A surface that mixes greasy side chains with charged ones poses a double problem: a binder must shield the nonpolar groups from water without burying polar groups that have no partner. The site considered here, on an OmpR/PhoB-type domain-containing protein from Alphaproteobacteria, combined a helical patch of leucine, cysteine and alanine with a loop carrying proline, phenylalanine and lysines. All structures, and every gain or loss of binding, were computed and were not checked by experiment.

Target sequence: MRIAIIGGTTLLKCALEQVPSLKSFNIEFFEESGIISGHPDLCIFNEVIPQTVKDNQIVISAKFKADLSKPFKLISLVELIIDKLNQKIYAINKVKFFPSKRTLELEGNIIILTEKEAKLILYLVNNYPRGIPKSELLKEIWEYSTGTETSTVEVHLSRLKQKLIESSFPDFLTYKNKFLYIEI

Starting 69-residue minibinder: GMSYEEKLKEILKLVKENKYAEAQEIINSLSPEEAKKFDKFLEELQKEDGEIFNKIMKIIAKGYFYFVQ

A model of the two together, with the target as the first chain:
């Protein structure tokens, strides 16, 4: 999961990097005027007013209305980060994806995903609309060395597609010419 | 109580002695005003002694330190 922090201080950056419960997350720090690439799962604004109100953001301020008022304890911010990420829901057309639960939901039907299946879907959603090459998937999801020859992507994809069909979910995954696409 | 300068000296002493639980108690006792001074001290410490800085960050990462900036 990606966390973007806008307006963060060096101390805040260093402190968050040491928090064990956040070590699995990609935390990126931006200046107030910085361009945020991609679609972070959570945006944290430190003394910065976001231009748009979003469900998955945290605003920190001593000066104006905020989700977290200064002065604050680091544990309060960490708890709020975890709460926001646990509430994160992705829309894949009519399908709801819950990364924290590793589930897909459609009209009362639930598919339970493996860890790798959930990571795969999350990676695709965060990189939409770009198709992801097989080599990148092997590296990012399965942590294989560059140049490894394996059918791992195809095998896991076939199993995931079978789960979708068996539960009457739409097939939102297209694998063409060793590129994997998600249809949102 | 202890002045900020006394707290700072004791924190550094305890961290150098690897007495992290005791250092954590003093760090947690810093007021928001004291935490602002400590924040600036830590910015300079990072440049001067990265090892001690990292030890203090481990204590802060347990989440009790007040952030004011």
């Amino acid at each position: 999961m990606r966390i973007a922090i806008i307006g963060g201080t060096t101390l805040l950056k260093c402190a968050l990097e040491q928090v064990p419960s956040l070590k699995s997350f990609n935390i990126e720090f931006f200046e107030e005027s910085g361009i945020i690439s991609g679609h972070p799962d959570l945006c944290i604004f430190n003394e910065v007013i976001p231009q748009t109100v979003k469900d998955n953001q945290i605003v920190i301020s001593a000066k104006f209305k905020a989700d977290l008022s200064k002065p604050f304890k680091l544990i309060s911010l960490v708890e709020l980060i975890i709460d926001k990420l646990n509430q994160k829901i992705y829309a894949i057309n009519k399908v709801k994806f819950f990364p924290s639960k590793r589930t897909l939901e459609l009209e009362g039907n639930i598919i339970i995903l493996t860890e790798k299946e959930a990571k795969l879907i999350l990676y695709l959603v965060n990189n939409y609309p770009r198709g992801i090459p097989k080599s990148e998937l092997l590296k990012e999801i399965w942590e294989y060395s560059t140049g490894t020859e394996t059918s791992t992507v195809e095998v896991h994809l076939s199993r995931l597609k079978q789960k979708l069909i068996e539960s009457s979910f739409p097939d939102f995954l297209t694998y063409k010419n060793k590129f994997l696409y998600i249809e949102i | 109580g202890m002045s900020y300068e006394e707290k700072l000296k004791e924190i550094l002493k305890l961290v150098k002695e690897n007495k992290y639980a005791e250092a954590q108690e003093i760090i947690n006792s810093l007021s928001p005003e004291e935490a602002k001074k400590f924040d600036k001290f830590l910015e300079e410490l990072q440049k001067e002694d990265g090892e001690i800085f990292n030890k203090i960050m481990k204590i802060i990462a347990k989440g009790y330190f007040y952030f004011v900036q």

Each variant was compared with the template, meaning the best design up to that point. Mutations always refer to the binder, whose third and fourth helices were followed by a C-terminal loop, called the tail here. The starting design could not be placed reliably on the target, so its residues had no assignable contacts.

The first variant, D39T/L42Y/K58I/F65M, altered helix 3 at positions 39 and 42, helix 4 at position 58, and the tail. It was predicted to diminish binding. Its placement was also uncertain, leaving no contacts to explain the decline.

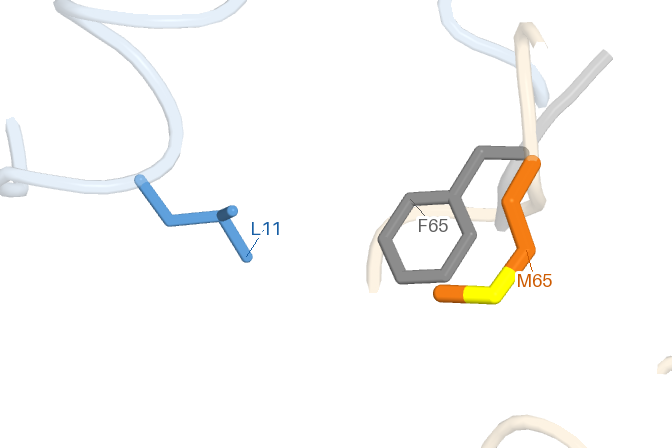
Binder mutation F65M near target L11, with the old side chain in gray, the new one in orange and target residues in blue. Dashes in these pictures mark polar contacts in a single prediction; the description keeps to bonds found in a majority of the models.

F53M/A61T/Y66F replaced an aromatic ring and an alanine in helix 4 and removed a hydroxyl from the tail. Predicted binding was essentially unchanged, and no definite binding mode emerged.

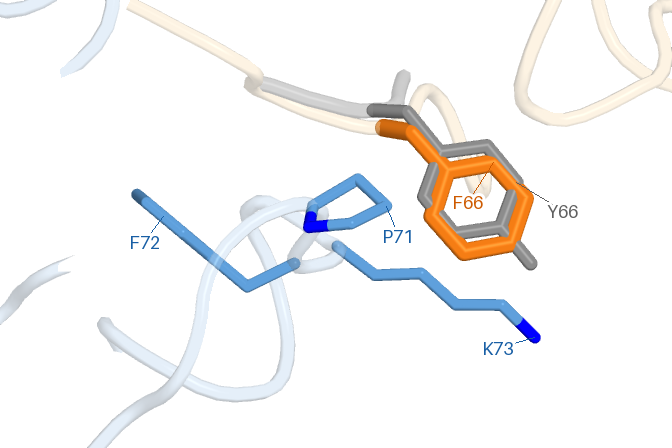
Y66F with target P71, F72 and K73.

D39E/I60A/F67Y lengthened an acidic side chain in helix 3, shortened a nonpolar one in helix 4 and added a hydroxyl to the tail. The combination made little difference to predicted binding. With the complex still unresolved, individually neutral mutations could not be distinguished from opposing ones.

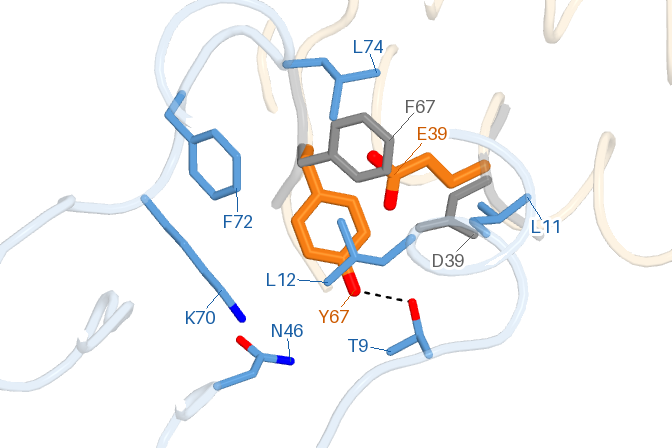
F67Y and D39E with target T9, L11, L12, N46, K70, F72 and L74.

In D39E/L42F/Y64I/Q69N, the same glutamate was joined by a neighboring phenylalanine in helix 3 and two smaller tail residues. The set was predicted to diminish binding. No trustworthy interface was available to show which mutation was responsible.

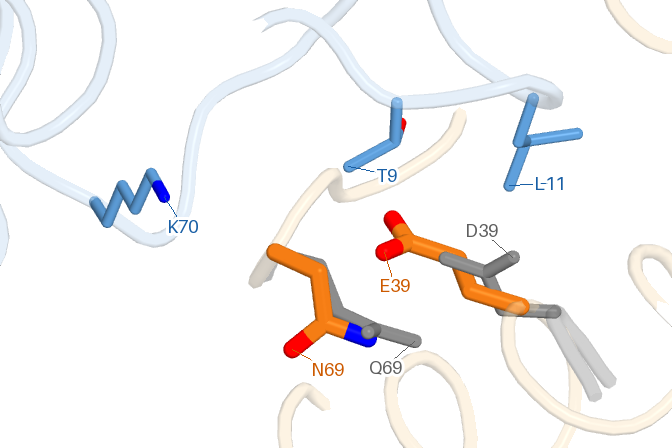
Q69N and D39E with target T9, L11 and K70.

L42A/K58R/A61L/Q69K removed bulk from helix 3, added it to helix 4 and made the terminal side chain basic. Computed binding diminished, and the binder's position on the target remained undetermined.

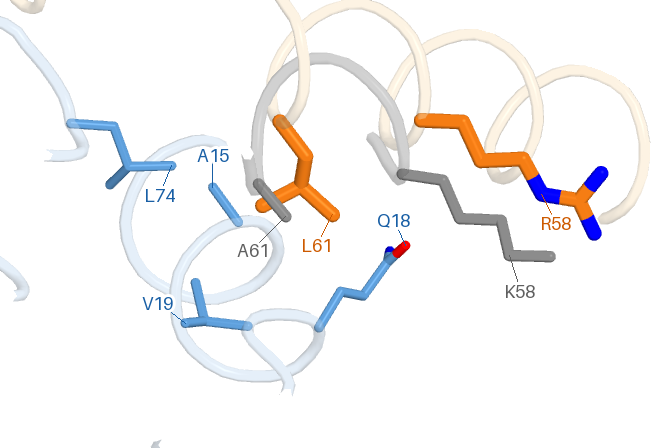
A61L and K58R with target A15, Q18, V19 and L74.

K58S/I60L/Y66V/Q69E changed helix 4 and the tail, removing a positive charge and adding a negative one. This variant was expected to diminish binding. It lacked a credible docking arrangement, so the cause was unclear.

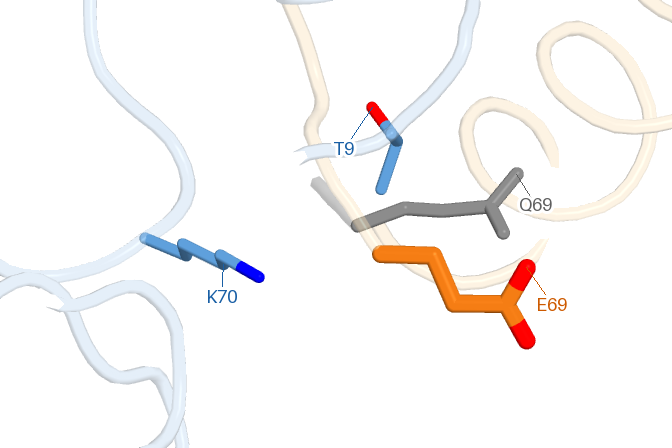
Q69E with target T9 and K70.

Y64G removed an aromatic side chain near the beginning of the tail. Predicted binding stayed about level, and the starting design remained the template. G64 grazed target K73, but the added backbone freedom was apparently insufficient to help by itself.

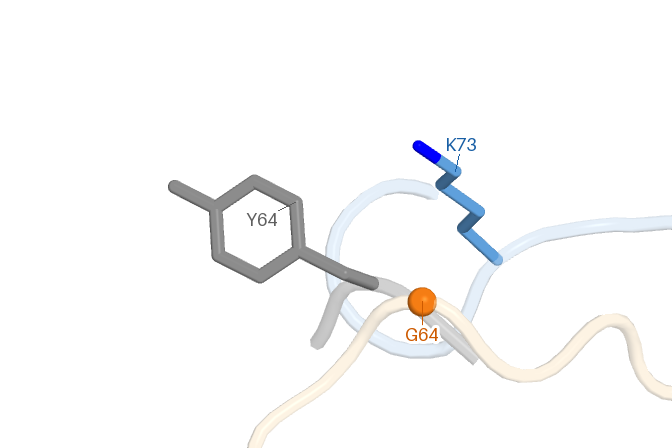
Y64G beside target K73.

D39E was then made alone, extending the helix 3 aspartate by one methylene. It was predicted to boost binding greatly and became the template. The complex now had a defined arrangement, with E39 resting against target L11. The longer side chain probably offered the leucine more hydrocarbon while holding the carboxylate farther away, and glutamate also suits a helix better than aspartate. The earlier variants containing D39E suggested that accompanying mutations could mask this benefit.

In the new template, helices 3 and 4 covered the target's helical patch. The tail ran alongside target residues 70 to 75, forming hydrogen bonds between the backbones.

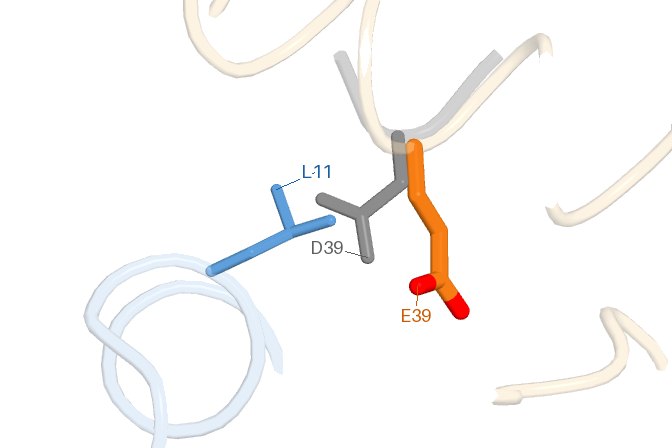
D39E beside target L11.

F67Y added a hydroxyl to a tail ring that lay among target L11, L12, A15, F72 and L74, at a position whose backbone was hydrogen-bonded to that of target F72. The mutation was predicted to diminish binding sharply. Y67 only brushed target P71 and F72, its backbone bond was gone, and binder G63 lost its backbone bonds to target L74 and I75. With the tail aligned as in this template, the nonpolar pocket probably had neither room nor a partner for a hydroxyl. This might also explain why D39E/I60A/F67Y had shown no gain.

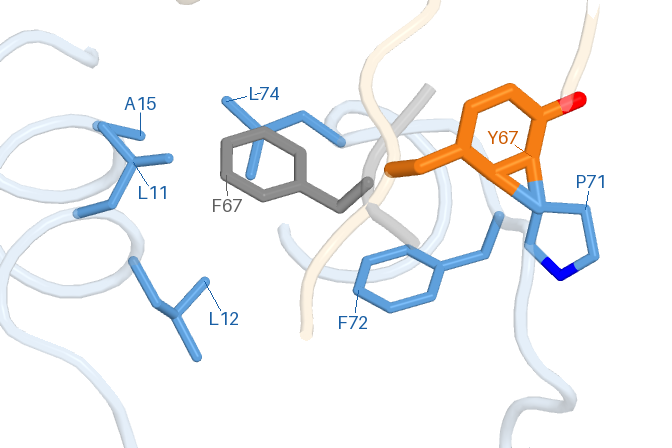
F67Y with target L11, L12, A15, P71, F72 and L74.

Y66F removed the hydroxyl from the adjacent ring, which lay across target P71, F72 and K73. Binding was predicted to remain much the same, and the mutation was not kept. F66 touched the same residues, suggesting that the hydroxyl was dispensable. Binder Y64 gained contact with target K73, while G63 lost its backbone bonds to target L74 and I75, so losing those bonds was not necessarily costly.

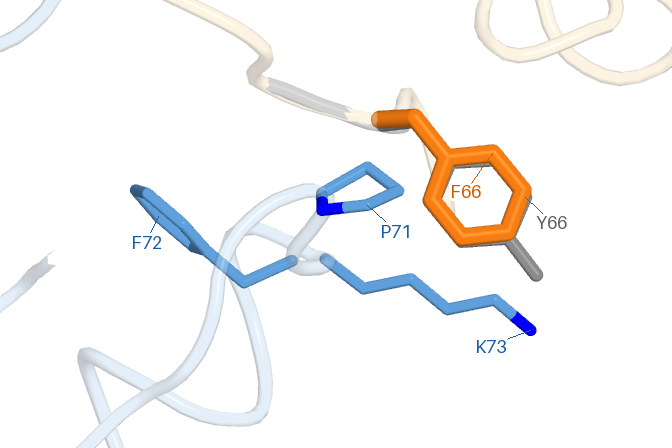
Y66F with target P71, F72 and K73.

E39R/F53L/K58E/Q69I changed residues across the interface. E39 had touched target L11, F53 had covered target L11 and C14, K58 had skimmed target Q18, and Q69 had made a hydrogen bond involving the backbone with target K70. The variant was predicted to diminish binding severely. It could no longer be positioned with confidence. Charge reversal at position 39 and loss of the ring at 53 could each have disturbed the cover over target L11, although neither was tested alone.

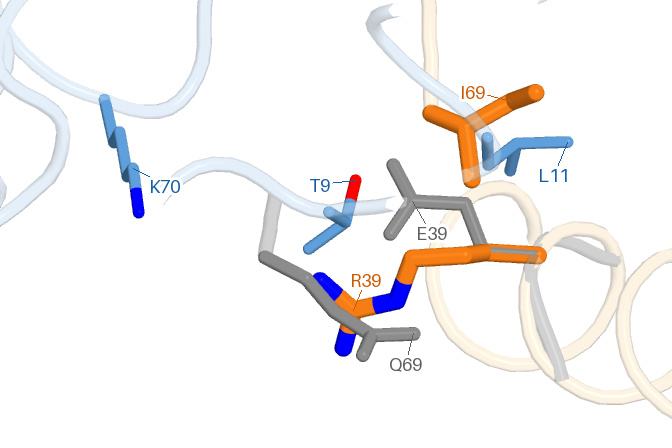
Q69I and E39R with target T9, L11 and K70, the variant superimposed on the template's pose.

Y66A removed the whole ring that spanned target P71, F72 and K73. Predicted binding hardly moved, and the template was retained. A66 reached only target P71, but binder Y64 now lay against target F72 and K73, and binder Q46 formed a hydrogen bond to target T10. Binder P32 lost contact with target P71, as did A61 with target Q18 and V19. A nearby tyrosine appeared to compensate for the missing ring, implying some flexibility in how this surface was covered.

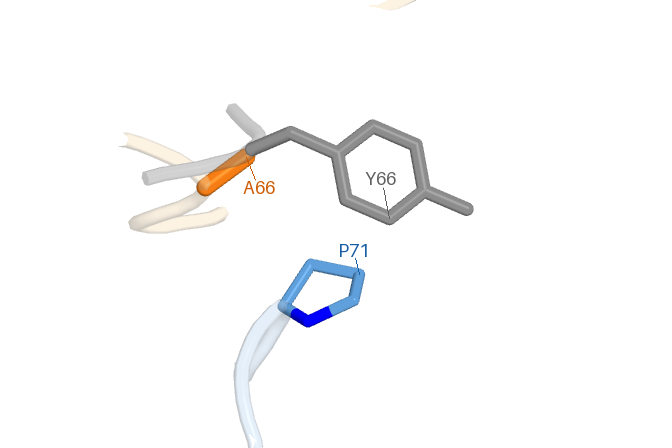
Y66A beside target P71, with the template superimposed on the variant's pose.

L42I/F53N/Y66D altered L42, which touched target L11, F53, which touched target L11 and C14, and Y66, which lay along target P71, F72 and K73. A large drop in binding was predicted. No reliable binding mode remained. Since alanine had been tolerated at position 66, loss of that ring alone was an unlikely cause. Placing polar asparagine over the nonpolar patch, introducing a charge at 66 or branching the side chain at 42 could all have contributed.

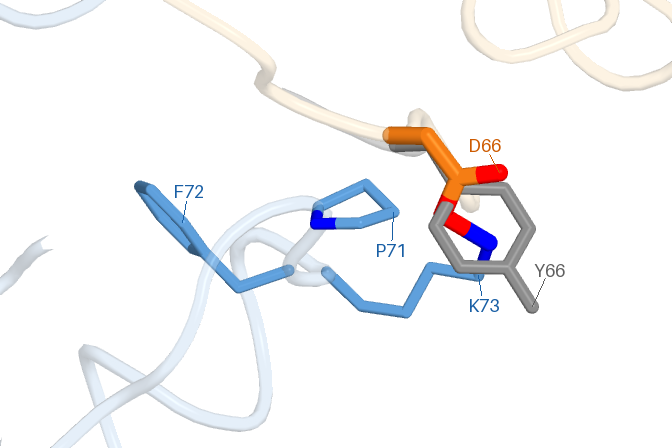
Y66D with target P71, F72 and K73.

In E39P/L42A/A61V/F65V, the first two mutations replaced residues touching target L11. A61 had sat against target Q18 and V19, and F65 had shared a backbone hydrogen bond with target L74. Together they were predicted to diminish binding substantially. The complex again became indeterminate. Proline may have disrupted helix 3, alanine may have left target L11 exposed, and valine may have crowded position 61, but these effects could not be separated.

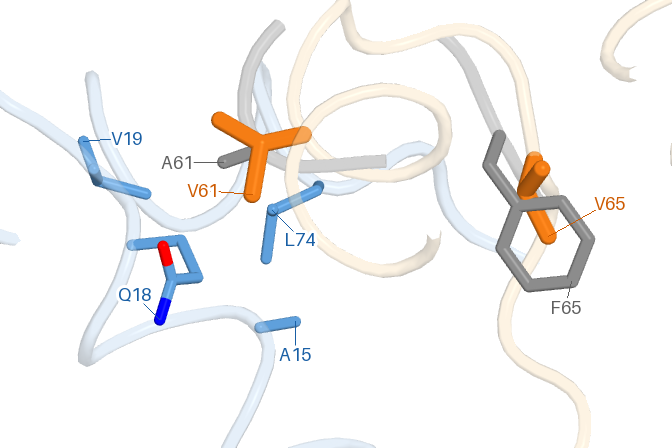
A61V and F65V with target A15, Q18, V19 and L74.

Y64G/F65Q/Y66F/F67Y rewrote a continuous stretch of the tail. Y64 had touched target I75, F65 had bonded to the backbone of target L74, Y66 had covered target P71, F72 and K73, and F67 had filled the nonpolar pocket while bonding to the backbone of target F72. The set was predicted to boost binding and was adopted as the template.

The new contacts indicated that the tail had slipped by one residue. G64 took over from G63 in bonding to the backbones of target L74 and I75, and F66 inherited the backbone bond to target L74. Y67 now lay across target P71, F72 and K73, as Y66 had before. Binder V68 bonded to the backbone of target F72 and nestled against target F72 and L74, while Q65 added a hydrogen bond to target K73. The shift probably explained why tyrosine was now acceptable at 67, since it no longer had to occupy the pocket. Y64G, Y66F and F67Y had each brought no gain alone, and F65Q was never isolated, so the credit belonged to the combination.

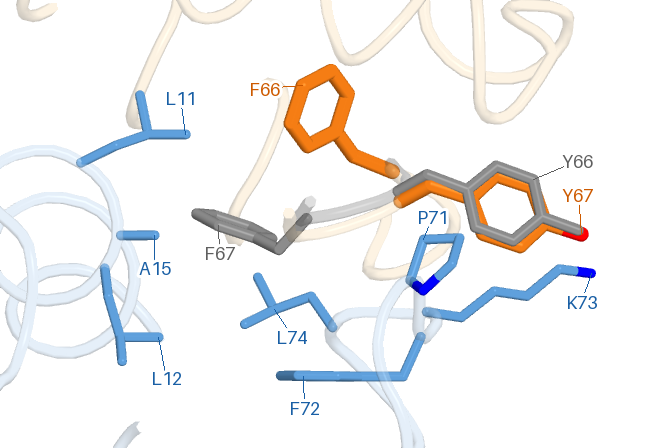
F67Y and Y66F with target L11, L12, A15, P71, F72, K73 and L74.

E39Q/M57V/Q69H changed E39, which touched target L11, M57 in helix 4, which reached target L11, C14 and A15, and Q69, which had a backbone-mediated hydrogen bond with target K70. A boost in binding was predicted, and all three mutations were carried forward. Q39 stayed against target L11, suggesting that length mattered more there than negative charge. V57 gave up target L11 but still covered target C14 and A15, while H69 kept the bond to target K70 and added contact with target P71. A more compact side chain at 57 and a ring against the proline were both plausible contributors.

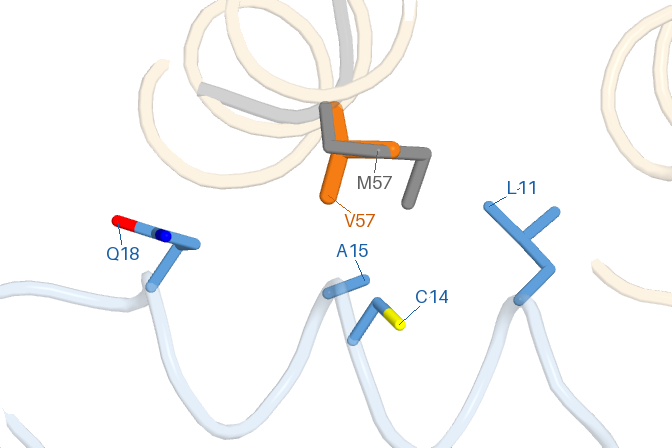
M57V with target L11, C14, A15 and Q18.

E34D/E48K/N54Q altered two helix 3 residues and one in helix 4, none of which had persistent contact with the target. The variant was predicted to leave binding about the same and was not adopted. D34 and K48 stayed out of the interface, while the longer Q54 formed a hydrogen bond with target Q18. Such a peripheral bond may do little more than replace bonds to water.

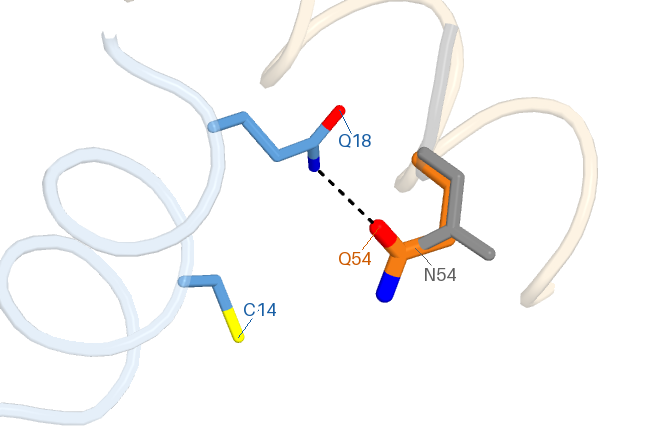
N54Q with target C14 and Q18.

Q24S/E48K/N54Q paired two of those mutations with one in helix 2, again at positions without lasting target contacts. No appreciable change in binding was predicted. S24 and K48 made no stable contact, and Q54 again bonded to target Q18, supporting the view that this bond added little.

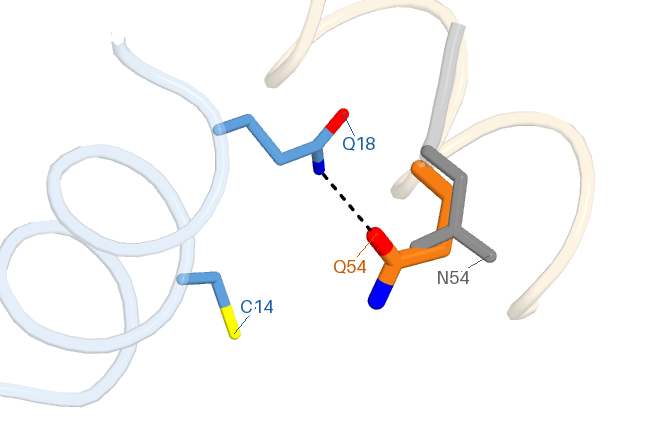
N54Q with target C14 and Q18, in the variant also carrying Q24S/E48K.

The best design overall carried D39Q/M57V/Y64G/F65Q/Y66F/F67Y/Q69H relative to the start. It had a confidently modelled interface and was predicted to bind far better than the starting design.

Final sequence: GMSYEEKLKEILKLVKENKYAEAQEIINSLSPEEAKKFQKFLEELQKEDGEIFNKIVKIIAKGGQFYVH

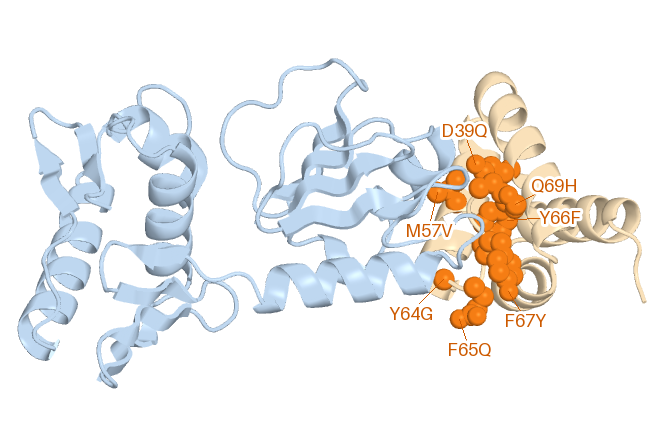
The final complex, with the target in pale blue, the binder in pale orange and side chains that differ from the start as orange spheres.

The predictions favored a binder that covered the target's helical patch and paired an extended tail with the neighboring backbone. On the binder's helices, this meant glutamate or glutamine rather than aspartate at 39 against target L11, phenylalanine at 53 against target C14, a nonpolar residue such as valine at 57 against target C14 and A15, and a small alanine at 61 against target A15, Q18 and V19. In the tail, G64, F66 and V68 supplied backbone bonds to target F72, L74 and I75, with the nonpolar side chains of F66 and V68 covering target L11, F72 and L74. Polar Q65 and the rings of Y67 and H69 suited the stretch from target K70 to K73.

The clearest thing to avoid was a hydroxyl on the tail residue facing the nonpolar pocket, whose position depended on how the tail aligned. Combinations that put arginine or proline at 39, shrank or reshaped L42, or replaced F53 with leucine or asparagine were also disfavored, although no single mutation among them could be blamed. Polar changes at the rim or away from the interface offered little predicted benefit.